# Editing an antibody Fv against Drosophila GH19277

The target is GH19277 from Drosophila, possibly a single domain of it: MSDPRIRYLKKLTNTVLFLLNRQQFHMHQIDVEQDRLKASINRSEANHKKLEHMNLIREYQLLLTECSSQLDKQQKKLYKYLEMHPDLEDVKLYQQADSDSKDSLSTA

The starting Fv, with each chain numbered sequentially rather than by an antibody scheme: VH: QVQLVQSGAEVKKPGASVKVSCKAFGYTFTLSLIHWVRQAPGQGLEWVGWIIFIKGITNYAQKFQGRVTMTRDTSISTAYMELSRLRSDDTAVYYCARSRLLGPHLDIWGQGTMVTVSS VL: DIQMTQSPSSVSASVGDRVTIACRASESVSNKLNWYQQRPGKAPQLLIYAASSLQSGVPSRFSGSGSGTDFTLTINSLQPEDFATYYCQQNIYNLATFGGGTKLEIK

Backbone model:
Amino acid sequence: MSDPRIRYLKKLTNTVLFLLNRQQFHMHQIDVEQDRLKASINRSEANHKKLEHMNLIREYQLLLTECSSQLDKQQKKLYKYLEMHPDLEDVKLYQQADSDSKDSLSTA
Amino acid sequence: QVQLVQSGAEVKKPGASVKVSCKAFGYTFTLSLIHWVRQAPGQGLEWVGWIIFIKGITNYAQKFQGRVTMTRDTSISTAYMELSRLRSDDTAVYYCARSRLLGPHLDIWGQGTMVTVSS
Amino acid sequence: DIQMTQSPSSVSASVGDRVTIACRASESVSNKLNWYQQRPGKAPQLLIYAASSLQSGVPSRFSGSGSGTDFTLTINSLQPEDFATYYCQQNIYNLATFGGGTKLEIK
Repeated sequence: MSDPRIRYLKKLTNTVLFLLNRQQFHMHQIDVEQDRLKASINRSEANHKKLEHMNLIREYQLLLTECSSQLDKQQKKLYKYLEMHPDLEDVKLYQQADSDSKDSLSTA
Repeated sequence: QVQLVQSGAEVKKPGASVKVSCKAFGYTFTLSLIHWVRQAPGQGLEWVGWIIFIKGITNYAQKFQGRVTMTRDTSISTAYMELSRLRSDDTAVYYCARSRLLGPHLDIWGQGTMVTVSS
Repeated sequence: DIQMTQSPSSVSASVGDRVTIACRASESVSNKLNWYQQRPGKAPQLLIYAASSLQSGVPSRFSGSGSGTDFTLTINSLQPEDFATYYCQQNIYNLATFGGGTKLEIK
């Protein structure tokens, strides 16, 4: 391992990728609960079941908002680092084997 | 100069699949997302999804979930979009476009690939 | 999902005119709003990002403003090369949703 600036850039990049995946997951959670609420209404289920889905949607929306705020902060940190080290903009950070679509960032 | 060059026009029958390529020249930034955006004749722009070039992580618009697959080959700097179970309303120009990972504004666009779906 | 509404759908103006194009989001997108120009037969090109930041190489006669739900693109002193269709696009949560477009025709 040669350049510690590349190692740190990789850490910042992985943090941004983690938060992006988490944002994507919370958006999916909201979509799922919205579909469940729609189905509950169509089946004329009891009000407490419909409210349960509505409460989960609200909870996941709050998590999405927090995650998006954290993502904005980490994006700014990464951009500031690249401003200090412009020679790193074209550096290859990963081999293709490390970039399989089923990575360790998949679930919350 | 970063440039995105797409594969040529395709004519397909309903029910078939199409795979469009988008090759990057002039070294893309390591932190690039490749977006796919389509435009039916005389219509506006419609986002299909993106792929993170170095990790292969994807995000698809809900409308295309289950029919679209985005992949890439980092060894030849190429991204791919495959759309299955084609129907006539999939007729459009399909663009690839790049954003940096941290600013999903689309600063570099490919020339577009016309996909025509007709019986 | 967030809906993006552009107005007007088309506008005719003369060279030298000031033109304003509006974009409205169905819910707040903060400053995560971009503007694109598409000339006939060409791919779109980025004009404005983050509501008001001018992309490199874009003439200073273009400006963007707004935040939250209401945004505008302004072209001061319209030039013949500005004949094109203009799209807004929100990117909150790293999604991309385009407005319906505004076709600018020069008299």

All structures and binding effects here come from prediction and scoring, not from measurement.

## VH I54L

VH I54, in CDR-H2, rests against target Y94. Changing it to leucine leaves predicted binding about the same, so the starting design remains the running best. Leucine still meets target Y94, although the pose shifts and VH F29 loses target E89. Either aliphatic shape seems to suit this aromatic neighbour.

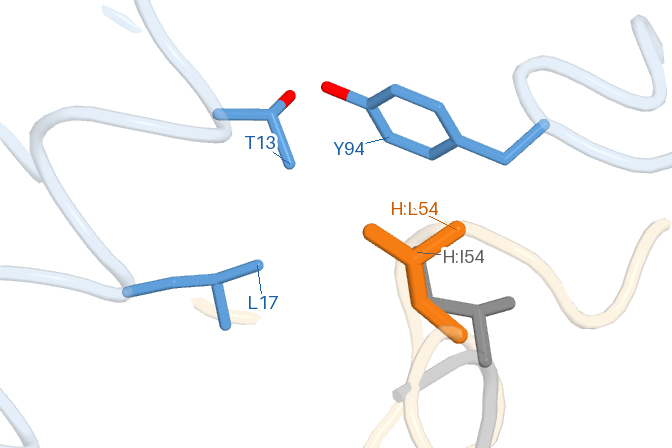
VH I54L near target T13, L17 and Y94, with the old side chain gray, the new one orange and target residues blue. Here and below, any dashes link polar atoms that lie close in one sampled model; the discussion ignores those that don't recur across predictions.

## VH G103L and VL N91D/L95I

VH G103 in CDR-H3 and VL N91 in CDR-L3 have no steady target partner, while VL L95 lies against target M27. The variant is predicted to bind more tightly and becomes the running best, carrying all three edits forward.

VH L103 now packs against target Y79, VL I95 keeps target M27, and VL D91 remains unengaged. A few contacts elsewhere lapse. Covering a tyrosine ring where glycine offered no side chain is a plausible source of the gain, but no edit is tested alone.

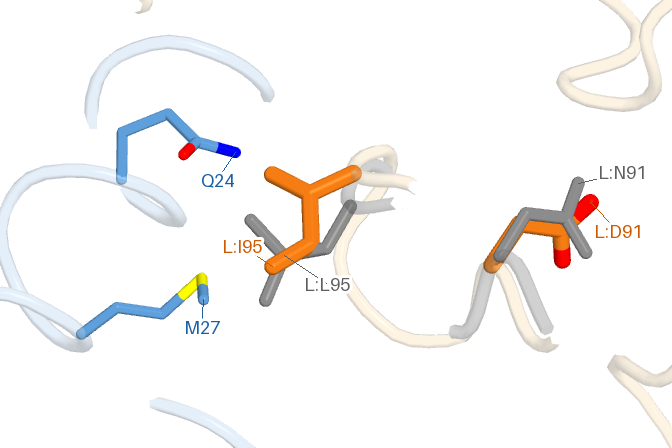
VL L95I and N91D, shown with target Q24 and M27.

## VH K55N

VH K55, in CDR-H2, lies along target L17 and Y94. With asparagine there, the predicted effect is neutral, and the running best stands. The shorter side chain only grazes target L17, suggesting that neither the lysine's packing nor its charge contributes much.

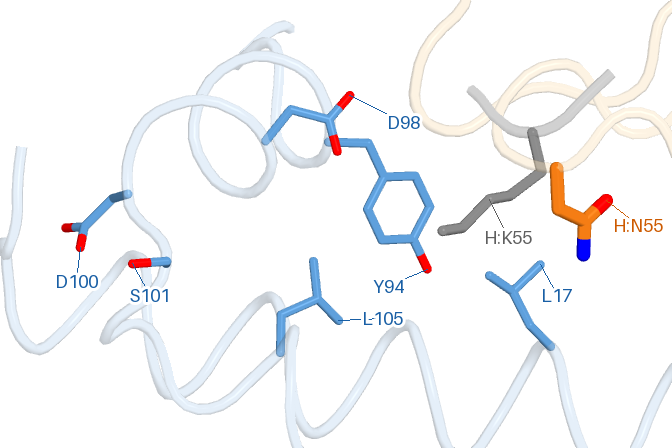
VH K55N among target L17, Y94, D98 and L105.

## VH Y27E/K55S/R100N

VH Y27 in CDR-H1 touches target D90, VH K55 touches target L17 and Y94, and VH R100 in CDR-H3 forms a salt bridge with target E89. These edits are predicted to destabilize the complex greatly and are dropped.

VH E27 and N100 find no steady partner, VH S55 hardly reaches target L17, and the pose shifts. Removing two positive charges while adding a negative one may be costly beside the target's acidic E89 and D90.

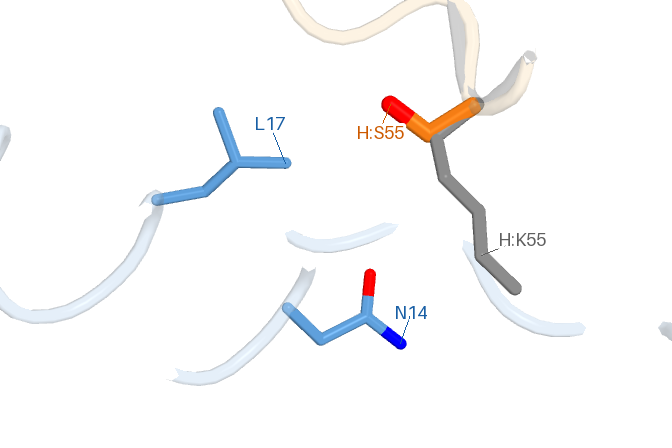
VH K55S near target N14 and L17, with the old binder laid onto the new pose.

## VL K32Y

VL K32, in CDR-L1, makes a salt bridge with target D72. The tyrosine variant is predicted to bind far more weakly, so lysine stays. No reliable pose emerges from which to read new contacts. Tyrosine cannot supply the charge that pairs with aspartate, and its ring may also fit poorly.

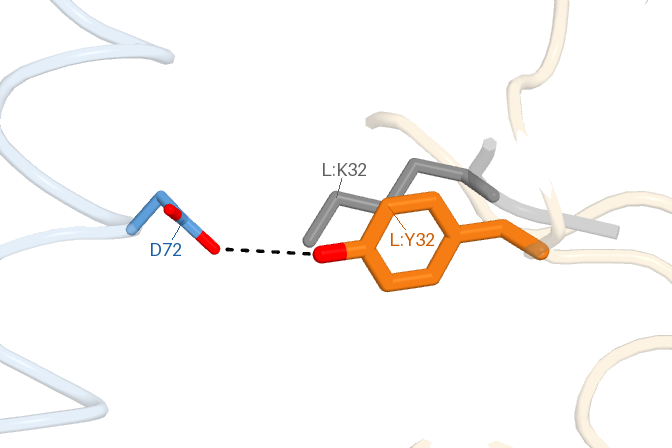
VL K32Y, shown with target D72.

## VH L31M and VL K32I/N94W

VH L31 in CDR-H1 contacts target T13, and VL K32 pairs with target D72. VL N94 in CDR-L3 sits against target L20 and hydrogen-bonds to target Q23. The predicted effect is strongly negative, and the edits are discarded.

The Fv cannot be placed with confidence. Losing the lysine again could be enough, though a bulky tryptophan in place of a small hydrogen-bonding residue may add to the cost.

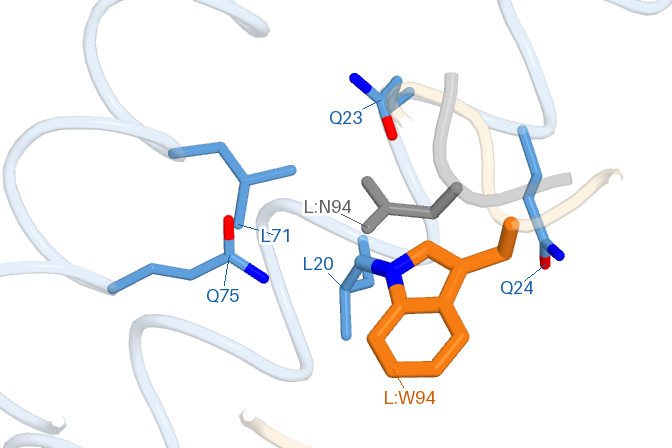
VL N94W, shown with target L20, Q23, Q24, L71 and Q75.

## VH L31V/I57Y/N59S

VH L31 touches target T13, while VH I57 and N59 in CDR-H2 touch target L105 and Q24, respectively. This variant is about level with the running best by the score and is not adopted.

VH V31 only brushes target T13 and L93, VH Y57 meets target N21, and VH S59 hydrogen-bonds to target Q24. These positions may be tolerant, or small gains and losses may cancel.

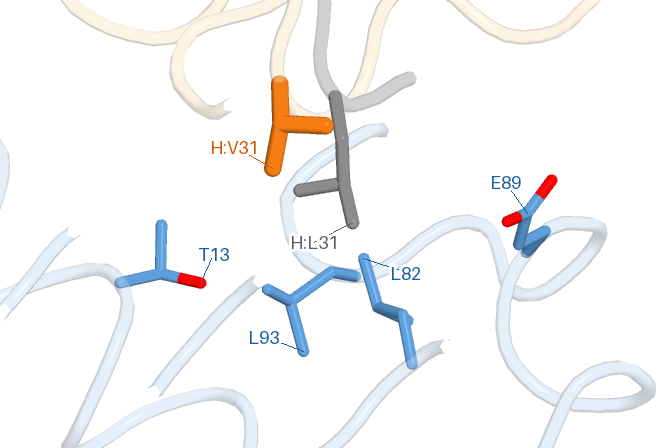
VH L31V among target T13, L82, E89 and L93.

## VL Y93Q

VL Y93, in CDR-L3, nestles against target Q23, M27 and L64. Glutamine is predicted to destabilize the complex severely, and tyrosine is retained. The new residue keeps target M27 and makes a backbone hydrogen bond to target Q24, but loses the other partners. A flexible polar side chain probably covers this partly hydrophobic patch less well than a broad ring.

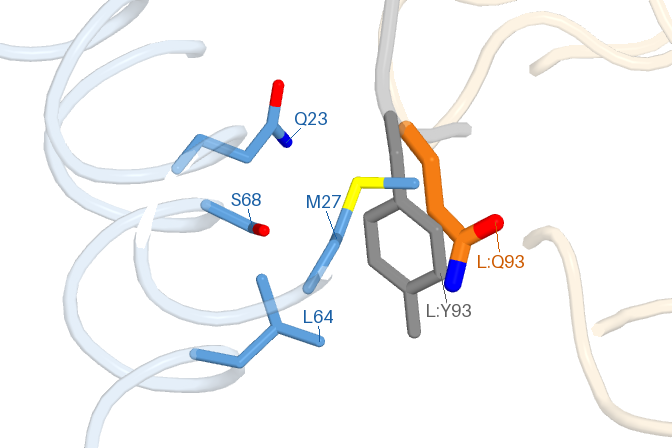
VL Y93Q beside target Q23, M27, L64 and S68.

## VH K55Q

Glutamine replaces the CDR-H2 lysine that lies against target L17 and Y94. Predicted binding is essentially unchanged, and the running best holds. VH Q55 keeps only target L17. As with asparagine, the charge and the contact with target Y94 appear dispensable at this position.

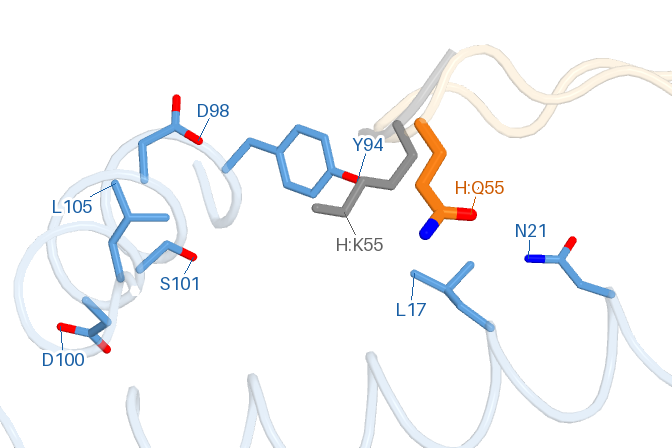
VH K55Q among target L17, N21, Y94 and D98.

## VH R100Y

Tyrosine takes the place of the CDR-H3 arginine that pairs with target E89. The predicted effect is neutral, so arginine stays.

VH Y100 makes only glancing contact with target E89, and its neighbours change partners. VH L101 leaves target V16, L17 and Q75 for Y79 and L82, while VH L102 picks up target V16. Either the salt bridge is worth little or this repacking compensates for it.

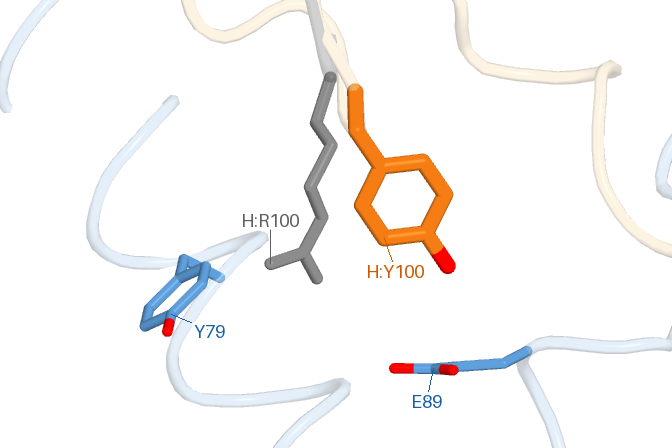
VH R100Y near target Y79 and E89.

## VL Y93L

Leucine replaces the CDR-L3 tyrosine that covers target Q23, M27 and L64. The variant is predicted to bind more weakly and is set aside. Leucine reaches the same residues, so the contacts alone do not explain the loss. Its penalty is smaller than glutamine's, suggesting that hydrophobicity helps but that tyrosine's size, flatness or hydroxyl adds something more.

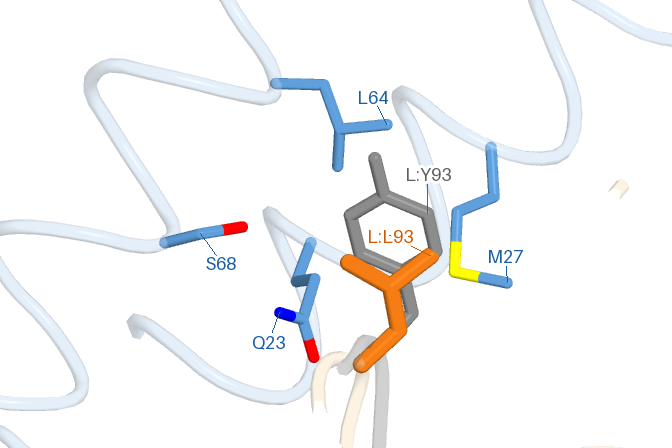
VL Y93L beside target Q23, M27, L64 and S68.

## VH T30W/N59H/R100H

VH T30 in CDR-H1 skims the target loop from D90 to L93, VH N59 touches target Q24, and VH R100 pairs with target E89. The combination is inferior by the score and is not kept.

VH W30 packs against target L9, V91 and Y94 and hydrogen-bonds to the backbone of target E89. VH H59 adds a hydrogen bond to target Q24, but VH H100 disengages, the pose shifts, and VH I52 loses target L20. The rearrangement may cost more than the new contacts return.

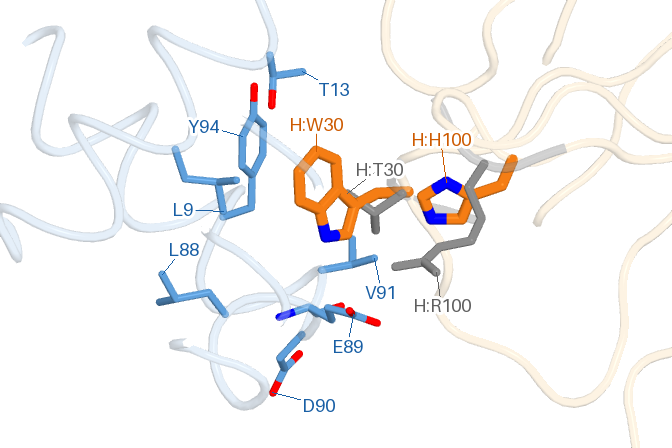
VH T30W/R100H, shown with target L9, E89, D90, V91 and Y94.

## VH L31S/K55S/I57Y

VH L31 contacts target T13, VH K55 contacts target L17 and Y94, and VH I57 contacts target L105. The predicted effect is negative, leaving the running best in place.

VH S31 has no steady partner, VH S55 scarcely reaches target L105, and VH Y57 again meets target N21. VH L101 also loses target V16. Since VH I57Y appeared in a neutral variant, the two serines may remove too much packing, though neither is isolated.

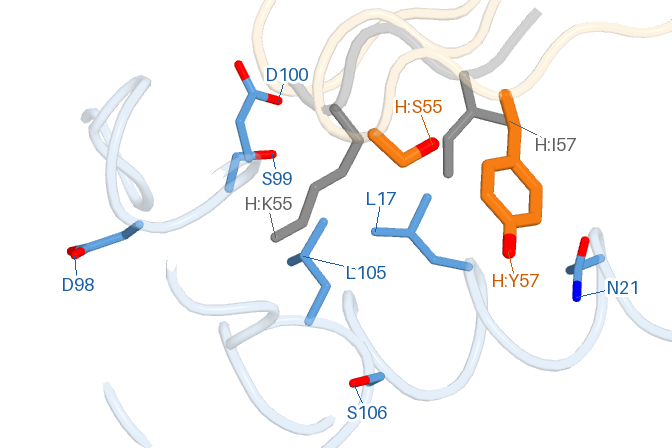
VH K55S/I57Y near target L17, N21, D98 and L105.

## VH L31F/N59Q and VL Y93V

VH L31 and N59 touch target T13 and Q24, respectively, and VL Y93 covers target Q23, M27 and L64. This variant is predicted to bind much more weakly and is dropped. Its pose is too uncertain to interpret. Losing VL Y93 is a likely contributor, given the single edits there, but the VH edits may share the blame.

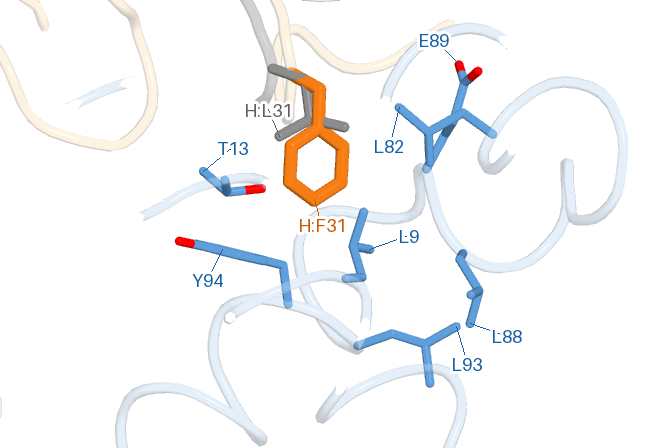
VH L31F, shown with target L9, T13, L82 and L93.

## VH Y27L/T30R and VL Y93K

VH Y27 rests on target D90, VH T30 lightly touches the same loop, and VL Y93 lies against target Q23, M27 and L64. The result is far inferior by the score, and none of the edits is kept. No dependable binding arrangement is found. Placing a charge by the target's methionine and leucine is probably unfavorable, although the CDR-H1 effects cannot be separated out.

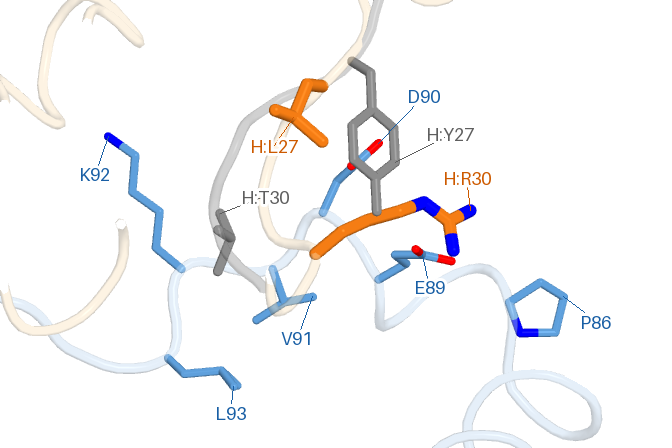
VH Y27L/T30R near target E89, D90, V91 and K92, with the variant laid onto the earlier design's pose.

## VH L31W

Tryptophan replaces the CDR-H1 leucine that touches target T13. The edit is predicted to destabilize the complex, so leucine remains.

VH W31 reaches target L9, T13, E89 and L93 and hydrogen-bonds to the backbone of target E89. However, the pose shifts and VH L101 loses target L17. Making room for the large ring may disturb packing elsewhere, so a richer local contact does not guarantee a better complex.

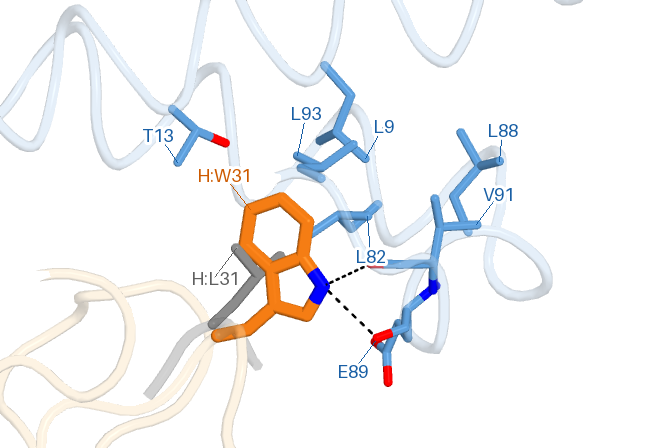
VH L31W among target L9, T13, E89 and L93.

## VH L101F

VH L101, in CDR-H3, packs against target V16 and L17 and makes a backbone hydrogen bond to target Q75. Phenylalanine is predicted to stabilize the complex, and this variant becomes the running best.

The ring lies against target Y79, L82 and E89. VH L102 leaves target Y79 and takes over the former contacts of VH L101, including the hydrogen bond. A close approach between like charges, VL D1 and target D31, also disappears. The gain may come from the loop covering more hydrophobic surface.

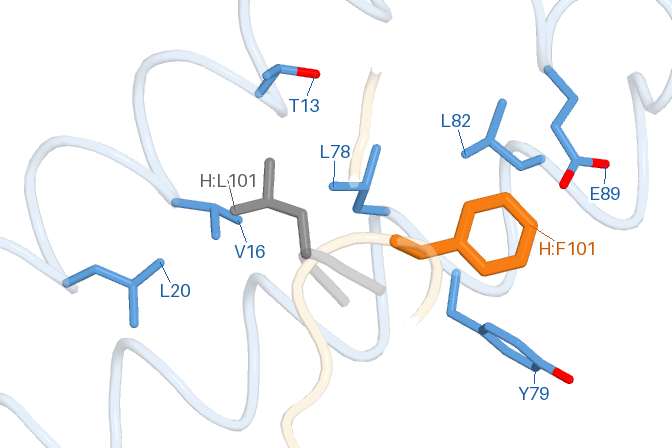
VH L101F among target V16, L78, Y79, L82 and E89.

## VH F101L/L102G and VL S53T

VH F101 contacts target Y79, L82 and E89, while VH L102 holds target V16, L17 and Q75. VL S53, in CDR-L2, has no steady partner. The predicted effect is positive, and these edits enter the running best.

The restored VH L101 packs against target V16, L17 and L78 and regains the backbone hydrogen bond to target Q75. VH G102 merely skims the target, VL T53 stays unengaged, and VL D1 again approaches target D31. Glycine may give the loop freedom to seat the flanking leucines, but its effect is not separated from that of VL S53T.

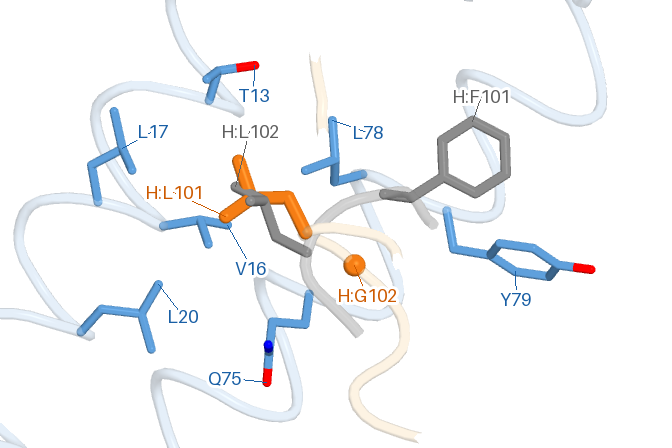
VH F101L/L102G among target V16, L17, Q75, L78 and Y79.

## VH L102G/G103L and VL S53T/N91D/L95I together

These are the net edits in the overall best design, which has a confidently modelled interface and is predicted to bind far more tightly than the start.

Its sequence is: VH: QVQLVQSGAEVKKPGASVKVSCKAFGYTFTLSLIHWVRQAPGQGLEWVGWIIFIKGITNYAQKFQGRVTMTRDTSISTAYMELSRLRSDDTAVYYCARSRLGLPHLDIWGQGTMVTVSS VL: DIQMTQSPSSVSASVGDRVTIACRASESVSNKLNWYQQRPGKAPQLLIYAASTLQSGVPSRFSGSGSGTDFTLTINSLQPEDFATYYCQQDIYNIATFGGGTKLEIK

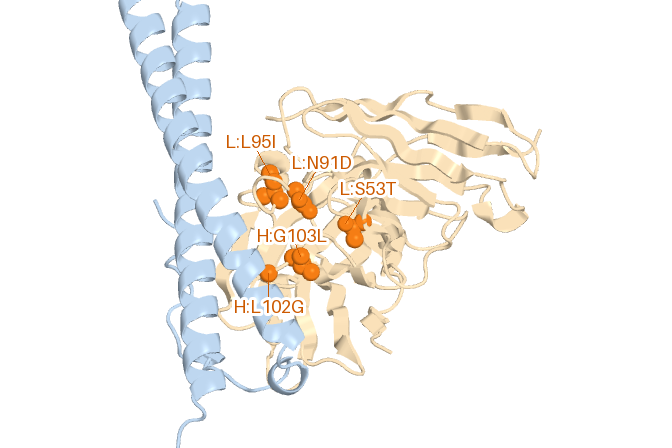
The whole final complex, with the target pale blue, the binder pale orange and side chains that differ from the start as orange spheres.

## What the predictions favor against GH19277

The predictions favor a hydrophobic CDR-H3 against the target's helices. VH L101 covers target V16, L17 and L78, VH L103 covers target Y79, and a glycine sits between them. A backbone hydrogen bond from this loop to target Q75 recurs in the improved designs.

In VL, the preferred residues are lysine at position 32, opposite target D72, and tyrosine at position 93, over target Q23, M27, L64 and S68. Every variant replacing either is predicted to bind more weakly. VL N94 supplies hydrogen bonds to target Q23 and Q75, though its importance is not tested alone.

CDR-H2 appears more forgiving, accepting leucine at VH 54 and asparagine or glutamine at VH 55. VH R100 pairs with target E89, yet tyrosine scores about as well. A medium aliphatic side chain seems to suit VH 31.

The predictions argue against tryptophan at VH 31, against shrinking several packing residues to serine at once, and against a combined shift toward negative charge near the target's acidic loop. Added contacts are best judged together with what happens to the rest of the interface.